The target is the molybdopterin synthase sulfur carrier subunit from Acidimicrobiales.

Target sequence: MPRLLFFAAAREAAGLGAMDVTATTVSEAIGEAVARLPDSFGMVLPSCRVWLNGEPTDGHERCGEADEIAFIPPVSGGSL

Starting antibody Fv, numbered sequentially along each chain: VH: QVHLQQSGAELMKPGASVKISCKATGYTITSYRTEWVKQRPGHGLEWLGEIDTSRGQIHYNEKFKGKATFTTDTSSNTAYMQLSSLTSEDSAVYYCSRPGPNGYMEYWGQGTSVTVSS VL: DIVMTQATPSIPVTPGESVSISCRSNKSLLNPLGINLLYWFLQRPGQSPRLLIFRASERASGVPDRFSGSGSGTAFTLRISRVEAADVGIYFCLQSMEPPFTFGAGTKLELK

Folding the sequences together gives this model.
């Protein structure tokens, strides 16, 4: 199962630092997070950079066990 | 510079197996996923699946699970696809591909023609 | 599975003419990041496919600006202005929203 990691404002909005998902693509994994997490996460997501295993992603990639998807807000710690 | 060199054309008998190679130059084969694509005349392109050796992940299109098997050989920097129990429906051109900085499936091998005779 | 439909199998053109190629999907290709996971490829006779457009509208490096992609969700268009002889071949769309990743059947561009 891929693991989602939430940092800074994304962690605050999600209400947790990590969760496991059953998705088989990065896009599906993000969609599962949006569906399961509080609305506040969906509000922060547009300002986040999303990373697959330490590399930027646009969501096209397949994912599975051992993959990590990180949600990282801007370095300034606020909205864009 | 990134290059994918595939093995030559194959003429095969029904029921046999064939192994197609995809040799990578300009990068380490384990650093990127390798995609496999089938092209039959009149049937377009079909995604067979992908292999990411560094993460131990292999994903098959369910339609081709059991038909195609993906492997890599790190020492030769080569990806392989084996097709088993060949039939006339396996007659096609097969491509390897990998993602690049300009998008998904940016680099392509030249293709390997497999012909299964009756 | 997501079905990709290119309704027009062949388009005859005169050099210098502009042409549009359509691709439709039976499910939205717009992902939660606001990105359309739709790609366009050209396959010239006897060659492997070449990536032209990714994310529905972004040109791959080295692709002339007379190629442009547009559309969102379930309907997409590749536009080629001032068609040249080198543009002859088969154009395919591909989706990477949902496995298995699937291609359209192709649209062949032919010179009159």
């Amino acid at each position: 199962m891929p693991r989602l990691l939430f940092f800074a404002a994304a962690r605050e909005a999600a209400g947790l630092g990590a969760m496991d998902v059953t998705a088989t693509t990065v896009s599906e994994a993000i969609g599962e997070a949006v569906a399961r997490l509080p609305d506040s996460f969906g509000m922060v997501l547009p300002s986040c950079r999303v990373w697959l295993n330490g590399e930027p992603t646009d969501g096209h990639e397949r994912c599975g066990e051992a993959d990590e998807i990180a949600f990282i807000p801007p370095v300034s710690g606020g909205s864009l | 510079q990134v290059h994918l060199q595939q093995s030559g054309a194959e003429l095969m008998k029904p029921g046999a197996s064939v192994k197609i190679s995809c040799k990578a130059t300009g990068y380490t084969i384990t650093s990127y996923r390798t995609e496999w694509v089938k092209q039959r005349p009149g049937h377009g392109l079909e995604w067979l699946g992908e292999i990411d050796t560094s993460r131990g992940q292999i994903h098959y299109n369910e339609k081709f699970k059991g038909k195609a098997t993906f492997t890599t050989d790190t020492s030769s920097n080569t990806a392989y696809m084996q097709l088993s129990s060949l039939t006339s429906e396996d007659s096609a051109v097969y491509y390897c591909s990998r993602p690049g900085p300009n998008g998904y499936m940016e680099y392509w091998g030249q293709g390997t023609s497999v012909t299964v005779s009756s | 599975d997501i079905v990709m439909t290119q309704a027009t199998p062949s388009i005859p053109v005169t050099p210098g003419e502009s042409v549009s190629i359509s691709c439709r999907s039976n499910k939205s290709l717009l992902n939660p990041l606001g990105i359309n996971l739709l790609y366009w490829f050209l396959q010239r006779p006897g060659q492997s496919p070449r990536l032209l457009i990714f994310r529905a509208s972004e040109r791959a490096s080295g692709v002339p600006d007379r190629f442009s992609g547009s559309g969102s969700g379930t309907a997409f268009t590749l536009r080629i202005s001032r068609v040249e002889a080198a543009d002859v071949g088969i154009y395919f769309c591909l989706q990477s929203m949902e496995p298995p990743f699937t291609f359209g059947a192709g649209t062949k561009l032919e010179l009159k």

All structures and binding outcomes here come from computation, not experiment.

The first variant changes light I to K at position 35, in CDR-L1. The starting design has no reliable pose, so its contacts are unknown. Against this baseline, the variant loses on predicted affinity. It also lacks a dependable pose, leaving the effect of the added charge unexplained.

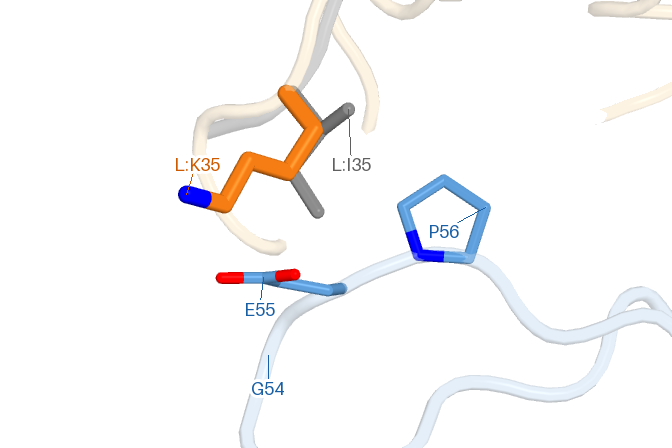
Light I to K at position 35, with the old binder overlaid on the new pose, the old side chain gray, the new one orange, and target G54, E55 and P56 blue. Throughout, dashed lines are the polar contacts of just the one model drawn; the discussion ignores those that don't recur across predictions.

The next variant pairs heavy R to Q at position 33 with light L to A at position 37, neither having known contacts. Following these edits, the binder is predicted to bind more weakly. A charge and some hydrophobic bulk go together, and either loss could matter.

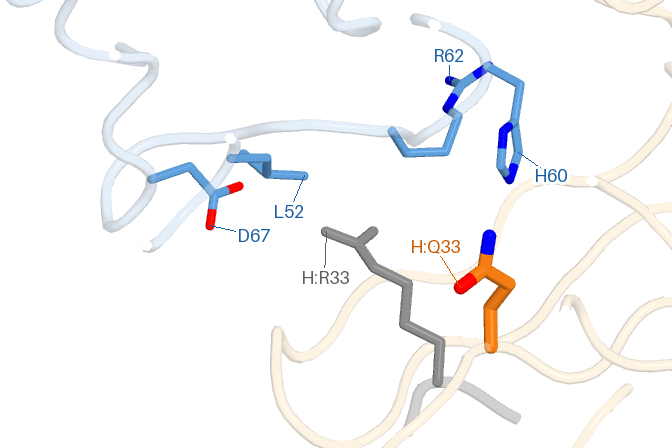
Heavy R to Q at position 33, with target L52, H60, R62 and D67.

Heavy Q to K at position 57 comes with light N to I at position 31, replacing amides whose partners are unknown. In sum, the prediction is a setback. The pose remains too uncertain to suggest why.

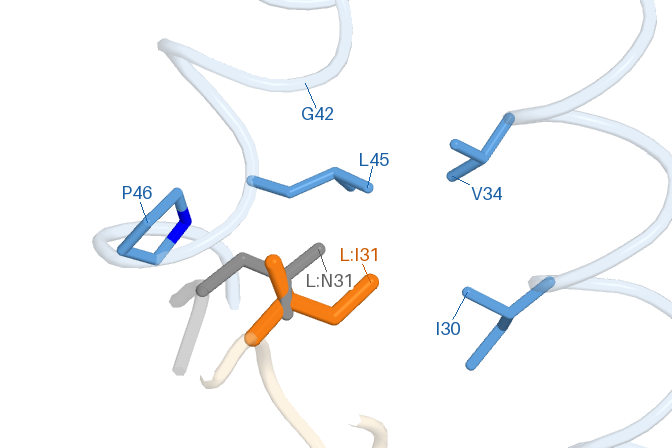
Light N to I at position 31, overlaid near target I30, V34 and L45.

Heavy R to Y at position 55 and light P to D at position 32 also alter residues without assigned contacts. Relative to the baseline, computed binding deteriorates. Both edits make the binder more negative, but no settled pose links charge to the result.

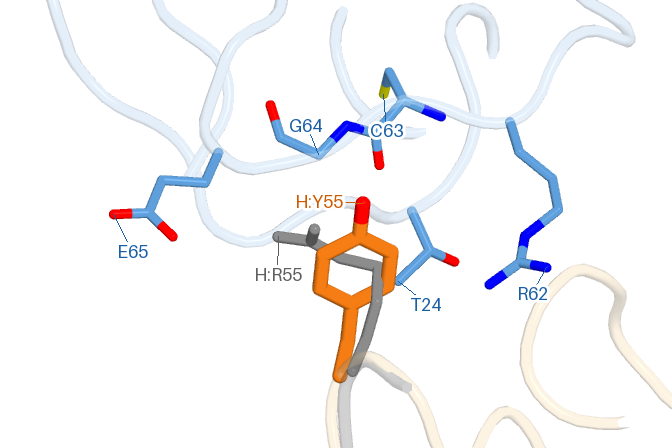
Heavy R to Y at position 55, overlaid near target T24, R62 and E65.

Heavy Q to R at position 57 accompanies light S to G at position 96, again with no known partners. For the modelled complex, the change is roughly affinity-neutral. The pose stays unresolved, and the starting design remains the baseline.

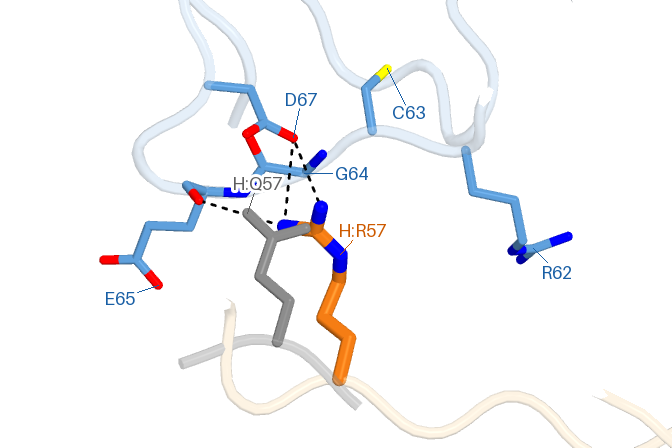
Heavy Q to R at position 57, with target R62, E65 and D67.

Heavy Y to R at position 104 replaces a CDR-H3 ring, whose contacts are undetermined, with a flexible cation. The variant loses to the baseline on predicted affinity. No trustworthy pose emerges to explain it.

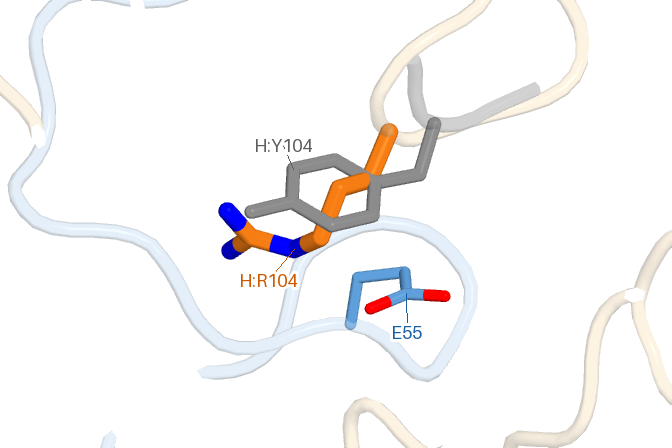
Heavy Y to R at position 104, overlaid near target E55.

Light F to W at position 101 enlarges a CDR-L3 aromatic with no established partner. Following this edit, the binder is predicted to bind far more strongly. A defined pose appears, with light W101 lying against target R62. The broad indole plausibly offers arginine a better surface than a phenyl ring does. This variant becomes the baseline.

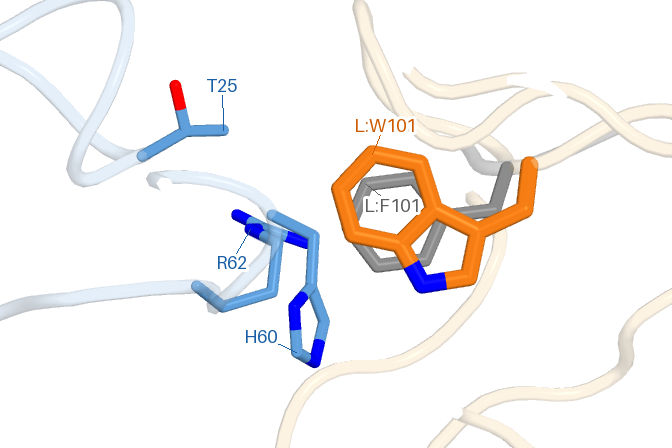
Light F to W at position 101, with target T25, H60 and R62.

Next come heavy Q to Y at position 57 and light N to T at position 31. Heavy Q57 hydrogen-bonds to target D67, while light N31 bonds to target S27 and the backbone of target D58. The predicted result is a large setback. The pose becomes uncertain again, perhaps because a bulky ring or a short hydroxyl cannot reproduce the amide bonding, though the edits cannot be separated.

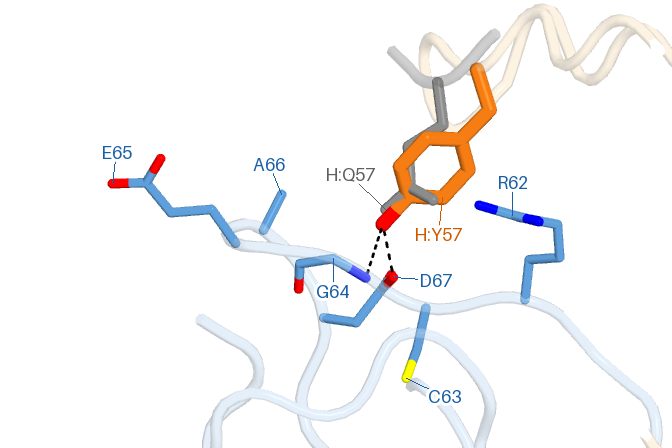
Heavy Q to Y at position 57, with target R62 through D67.

Heavy T to M at position 34 alters a CDR-H1 residue with no lasting target contact. Relative to the baseline, computed binding deteriorates sharply. Methionine makes no lasting contact either, but heavy R55 loses its hydrogen bond to the target R62 backbone and meets target N53, while heavy W47 meets target R62. The larger side chain may act indirectly, displacing neighbouring loops.

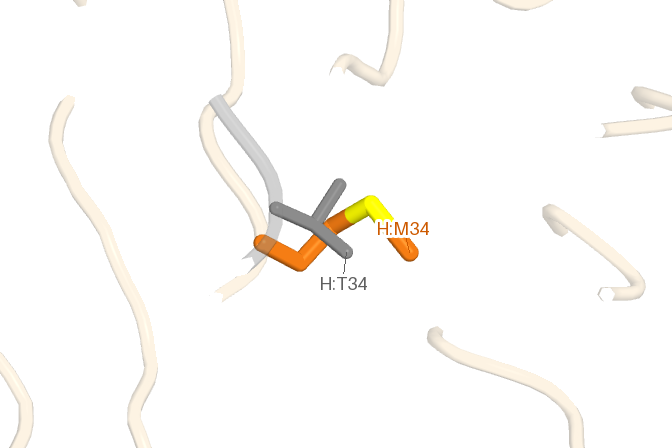
Heavy T to M at position 34, with no target residue near enough to draw.

Heavy R to T at position 33 is paired with light I to H at position 35. The arginine hydrogen-bonds to target H60, and the isoleucine rests against target D58. In the modelled complex, the change reduces affinity. Light H35 keeps its contact, but heavy T33 has no steady partner. Threonine's shorter reach is a likely cause, although neither edit is isolated.

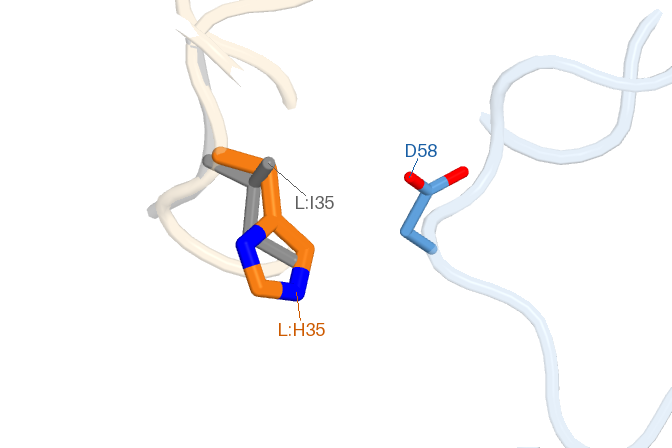
Light I to H at position 35, with target D58.

In CDR-L3, light E to S at position 98 joins light P to D at position 99. The glutamate has no persistent contact, and the proline lies against target T25 and R62. Against the baseline, the variant wins on predicted affinity. Light S98 hydrogen-bonds to target E28, and light D99 bonds to target T24 and forms a salt bridge with target R62. The light M97 backbone gains a bond to target T25, although heavy Q57 loses its bond to target D67. Moving the negative charge away from a target glutamate and toward an arginine probably helps. Both edits are carried forward.

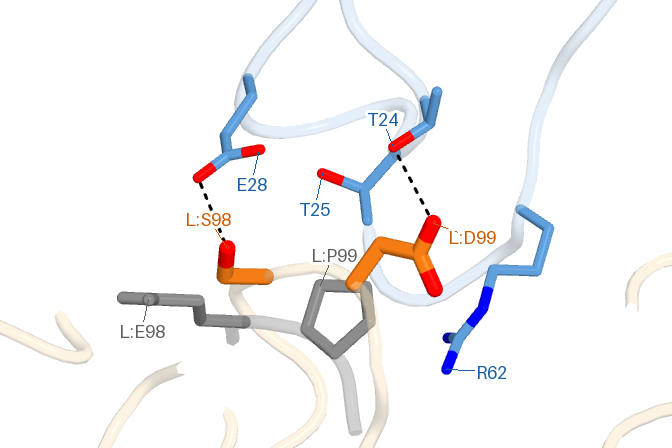
Light E to S at position 98 and P to D at position 99, with target T24, T25, E28 and R62.

Heavy Y to K at position 32 comes with heavy Y to V at position 104. The former tyrosine has no stable contact, and the latter touches target H60. Following these edits, the binder is expected to bind more strongly. Heavy K32 stays unengaged, heavy V104 still touches target H60, and heavy E50 gains a salt bridge to target R62. A smaller residue may let the interface settle, or lysine may complement the acidic target from a distance. Both edits enter the baseline, with their shares unknown.

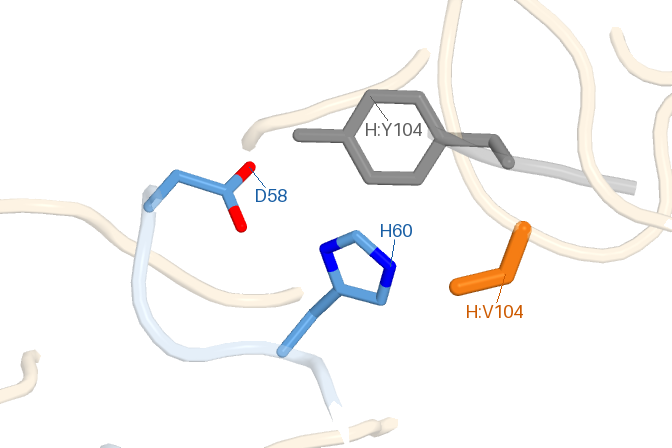
Heavy Y to V at position 104, with target D58 and H60.

Light P to T at position 32 accompanies light D to G at position 99. The proline sits against target S27 and I30, and the aspartate engages target T24 and R62. The prediction amounts to a setback. Light T32 only grazes the target, and light G99 offers target R62 a backbone hydrogen bond in place of a salt bridge. Heavy E50 also loses its salt bridge, and light S98 its bond to target E28. Lost charge pairing and looser packing may both contribute.

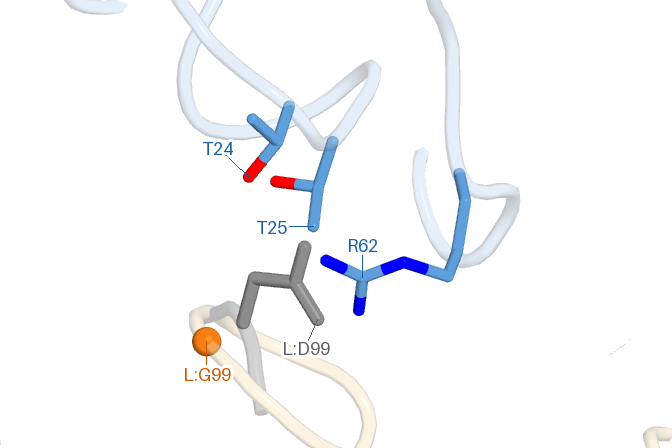
Light D to G at position 99, with target T24, T25 and R62.

Light P to H at position 32 changes only the proline that meets target S27 and I30. Relative to the baseline, computed binding is about unchanged. Histidine contacts target I30, G31 and V34, apparently trading one patch for a comparable one. The baseline keeps proline.

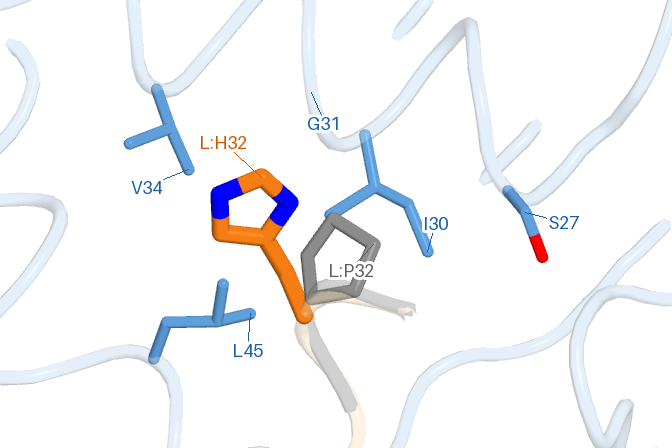
Light P to H at position 32, with target S27, I30, G31 and V34.

Light K to Y at position 27 is combined with light N to Q at position 31. The lysine just brushes target E28, and the asparagine bonds to target S27 and the target D58 backbone. For the modelled complex, this is an affinity-reducing change. Light Y27 has no steady contact, while light Q31 preserves the bonds. However, light P32 leaves target S27, and light L33 shifts from target D58 to L45, suggesting a less favorable seating of CDR-L1.

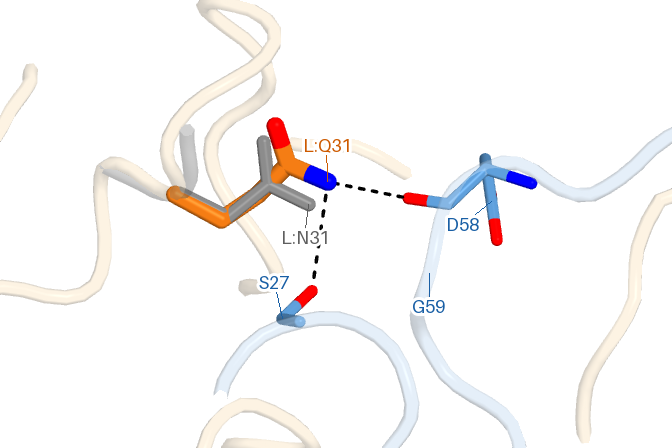
Light N to Q at position 31, with target S27, D58 and G59.

In CDR-H2, heavy Q to K at position 57 joins heavy H to D at position 59. In the current baseline, the glutamine touches target G64 and bonds to target D67 and the target E65 backbone, while the histidine touches target R62. The variant roughly ties on predicted affinity. Heavy K57 keeps the backbone bond and forms a salt bridge with target D67, and heavy D59 still touches target R62. Heavy R55 loses its bond to the target R62 backbone, which may offset the new charge pair. Neither edit is kept.

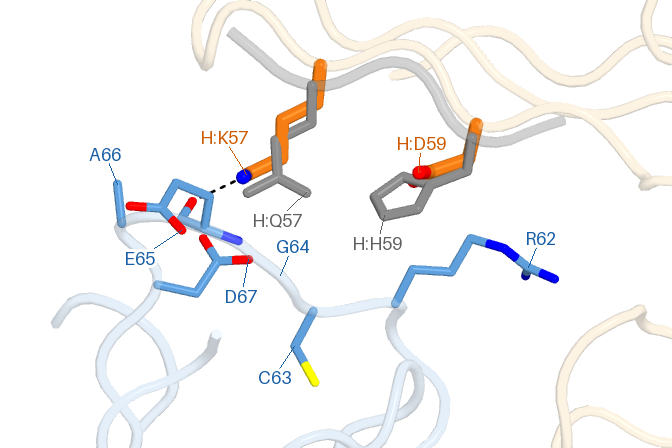
Heavy Q to K at position 57 and H to D at position 59, with target R62 through D67.

Light N to Q at position 31 now appears alone, lengthening the amide that bonds to target S27 and the target D58 backbone. Following this edit, the binder is predicted to bind more weakly. The bonds survive, but light P32 and L33 shift as before, and light D99 loses its packing against target T24. The extra methylene seems sufficient to disturb the fit without any edit at light position 27.

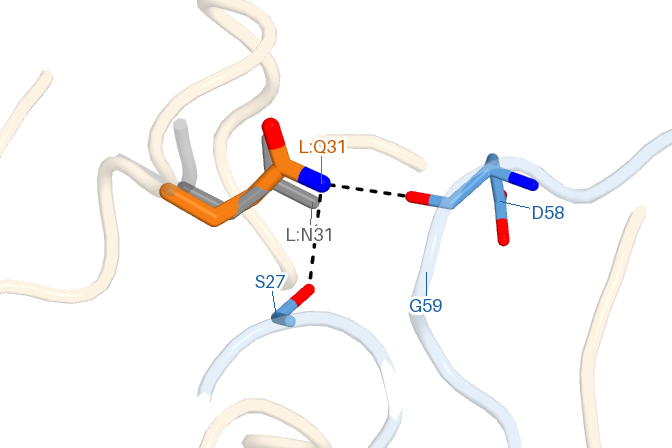
Light N to Q at position 31 as a single edit, with target S27, D58 and G59.

The best design carries light S98, D99 and W101 with heavy K32 and V104. It has a confidently modelled interface and is predicted to bind far better than the start.

Final sequence: VH: QVHLQQSGAELMKPGASVKISCKATGYTITSKRTEWVKQRPGHGLEWLGEIDTSRGQIHYNEKFKGKATFTTDTSSNTAYMQLSSLTSEDSAVYYCSRPGPNGVMEYWGQGTSVTVSS VL: DIVMTQATPSIPVTPGESVSISCRSNKSLLNPLGINLLYWFLQRPGQSPRLLIFRASERASGVPDRFSGSGSGTAFTLRISRVEAADVGIYFCLQSMSDPWTFGAGTKLELK

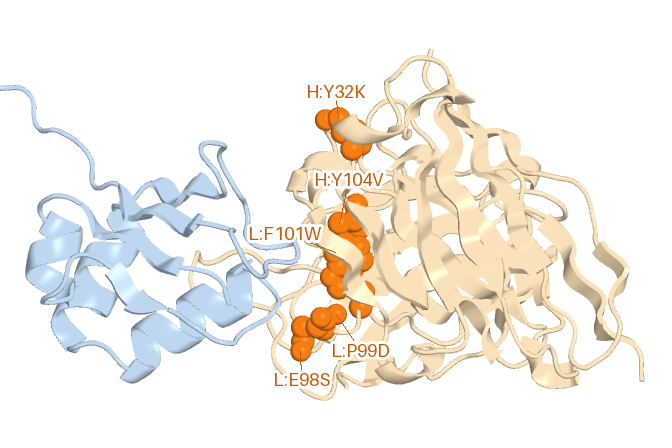
The final complex, with the target pale blue, the binder pale orange, and side chains that differ from the start as orange spheres.

The predictions favor a binder that surrounds target H60 and R62 with aromatic surface and supplies acidic partners for the arginine. Tryptophan at light position 101, touching both, has the clearest individual support. Light D99 and heavy E50 provide the salt bridges, while heavy R33 bonds to target H60 and a compact valine suffices at heavy position 104. A small hydroxyl at light position 98 suits target E28, though it is tested only alongside light D99.

Around this centre, the models favor the short amide of light N31 for target S27 and D58, light R55 for the charge of target D58, and long donors at heavy positions 55 and 57 for target D67. Light position 32 accepts proline or histidine. The predictions disfavor methionine at heavy position 34 and glutamine at light position 31, as well as the paired edits that remove heavy R33 or light D99, or put tyrosine at heavy position 57. Keeping or adding a bond appears to count for little when neighbouring residues lose their own contacts.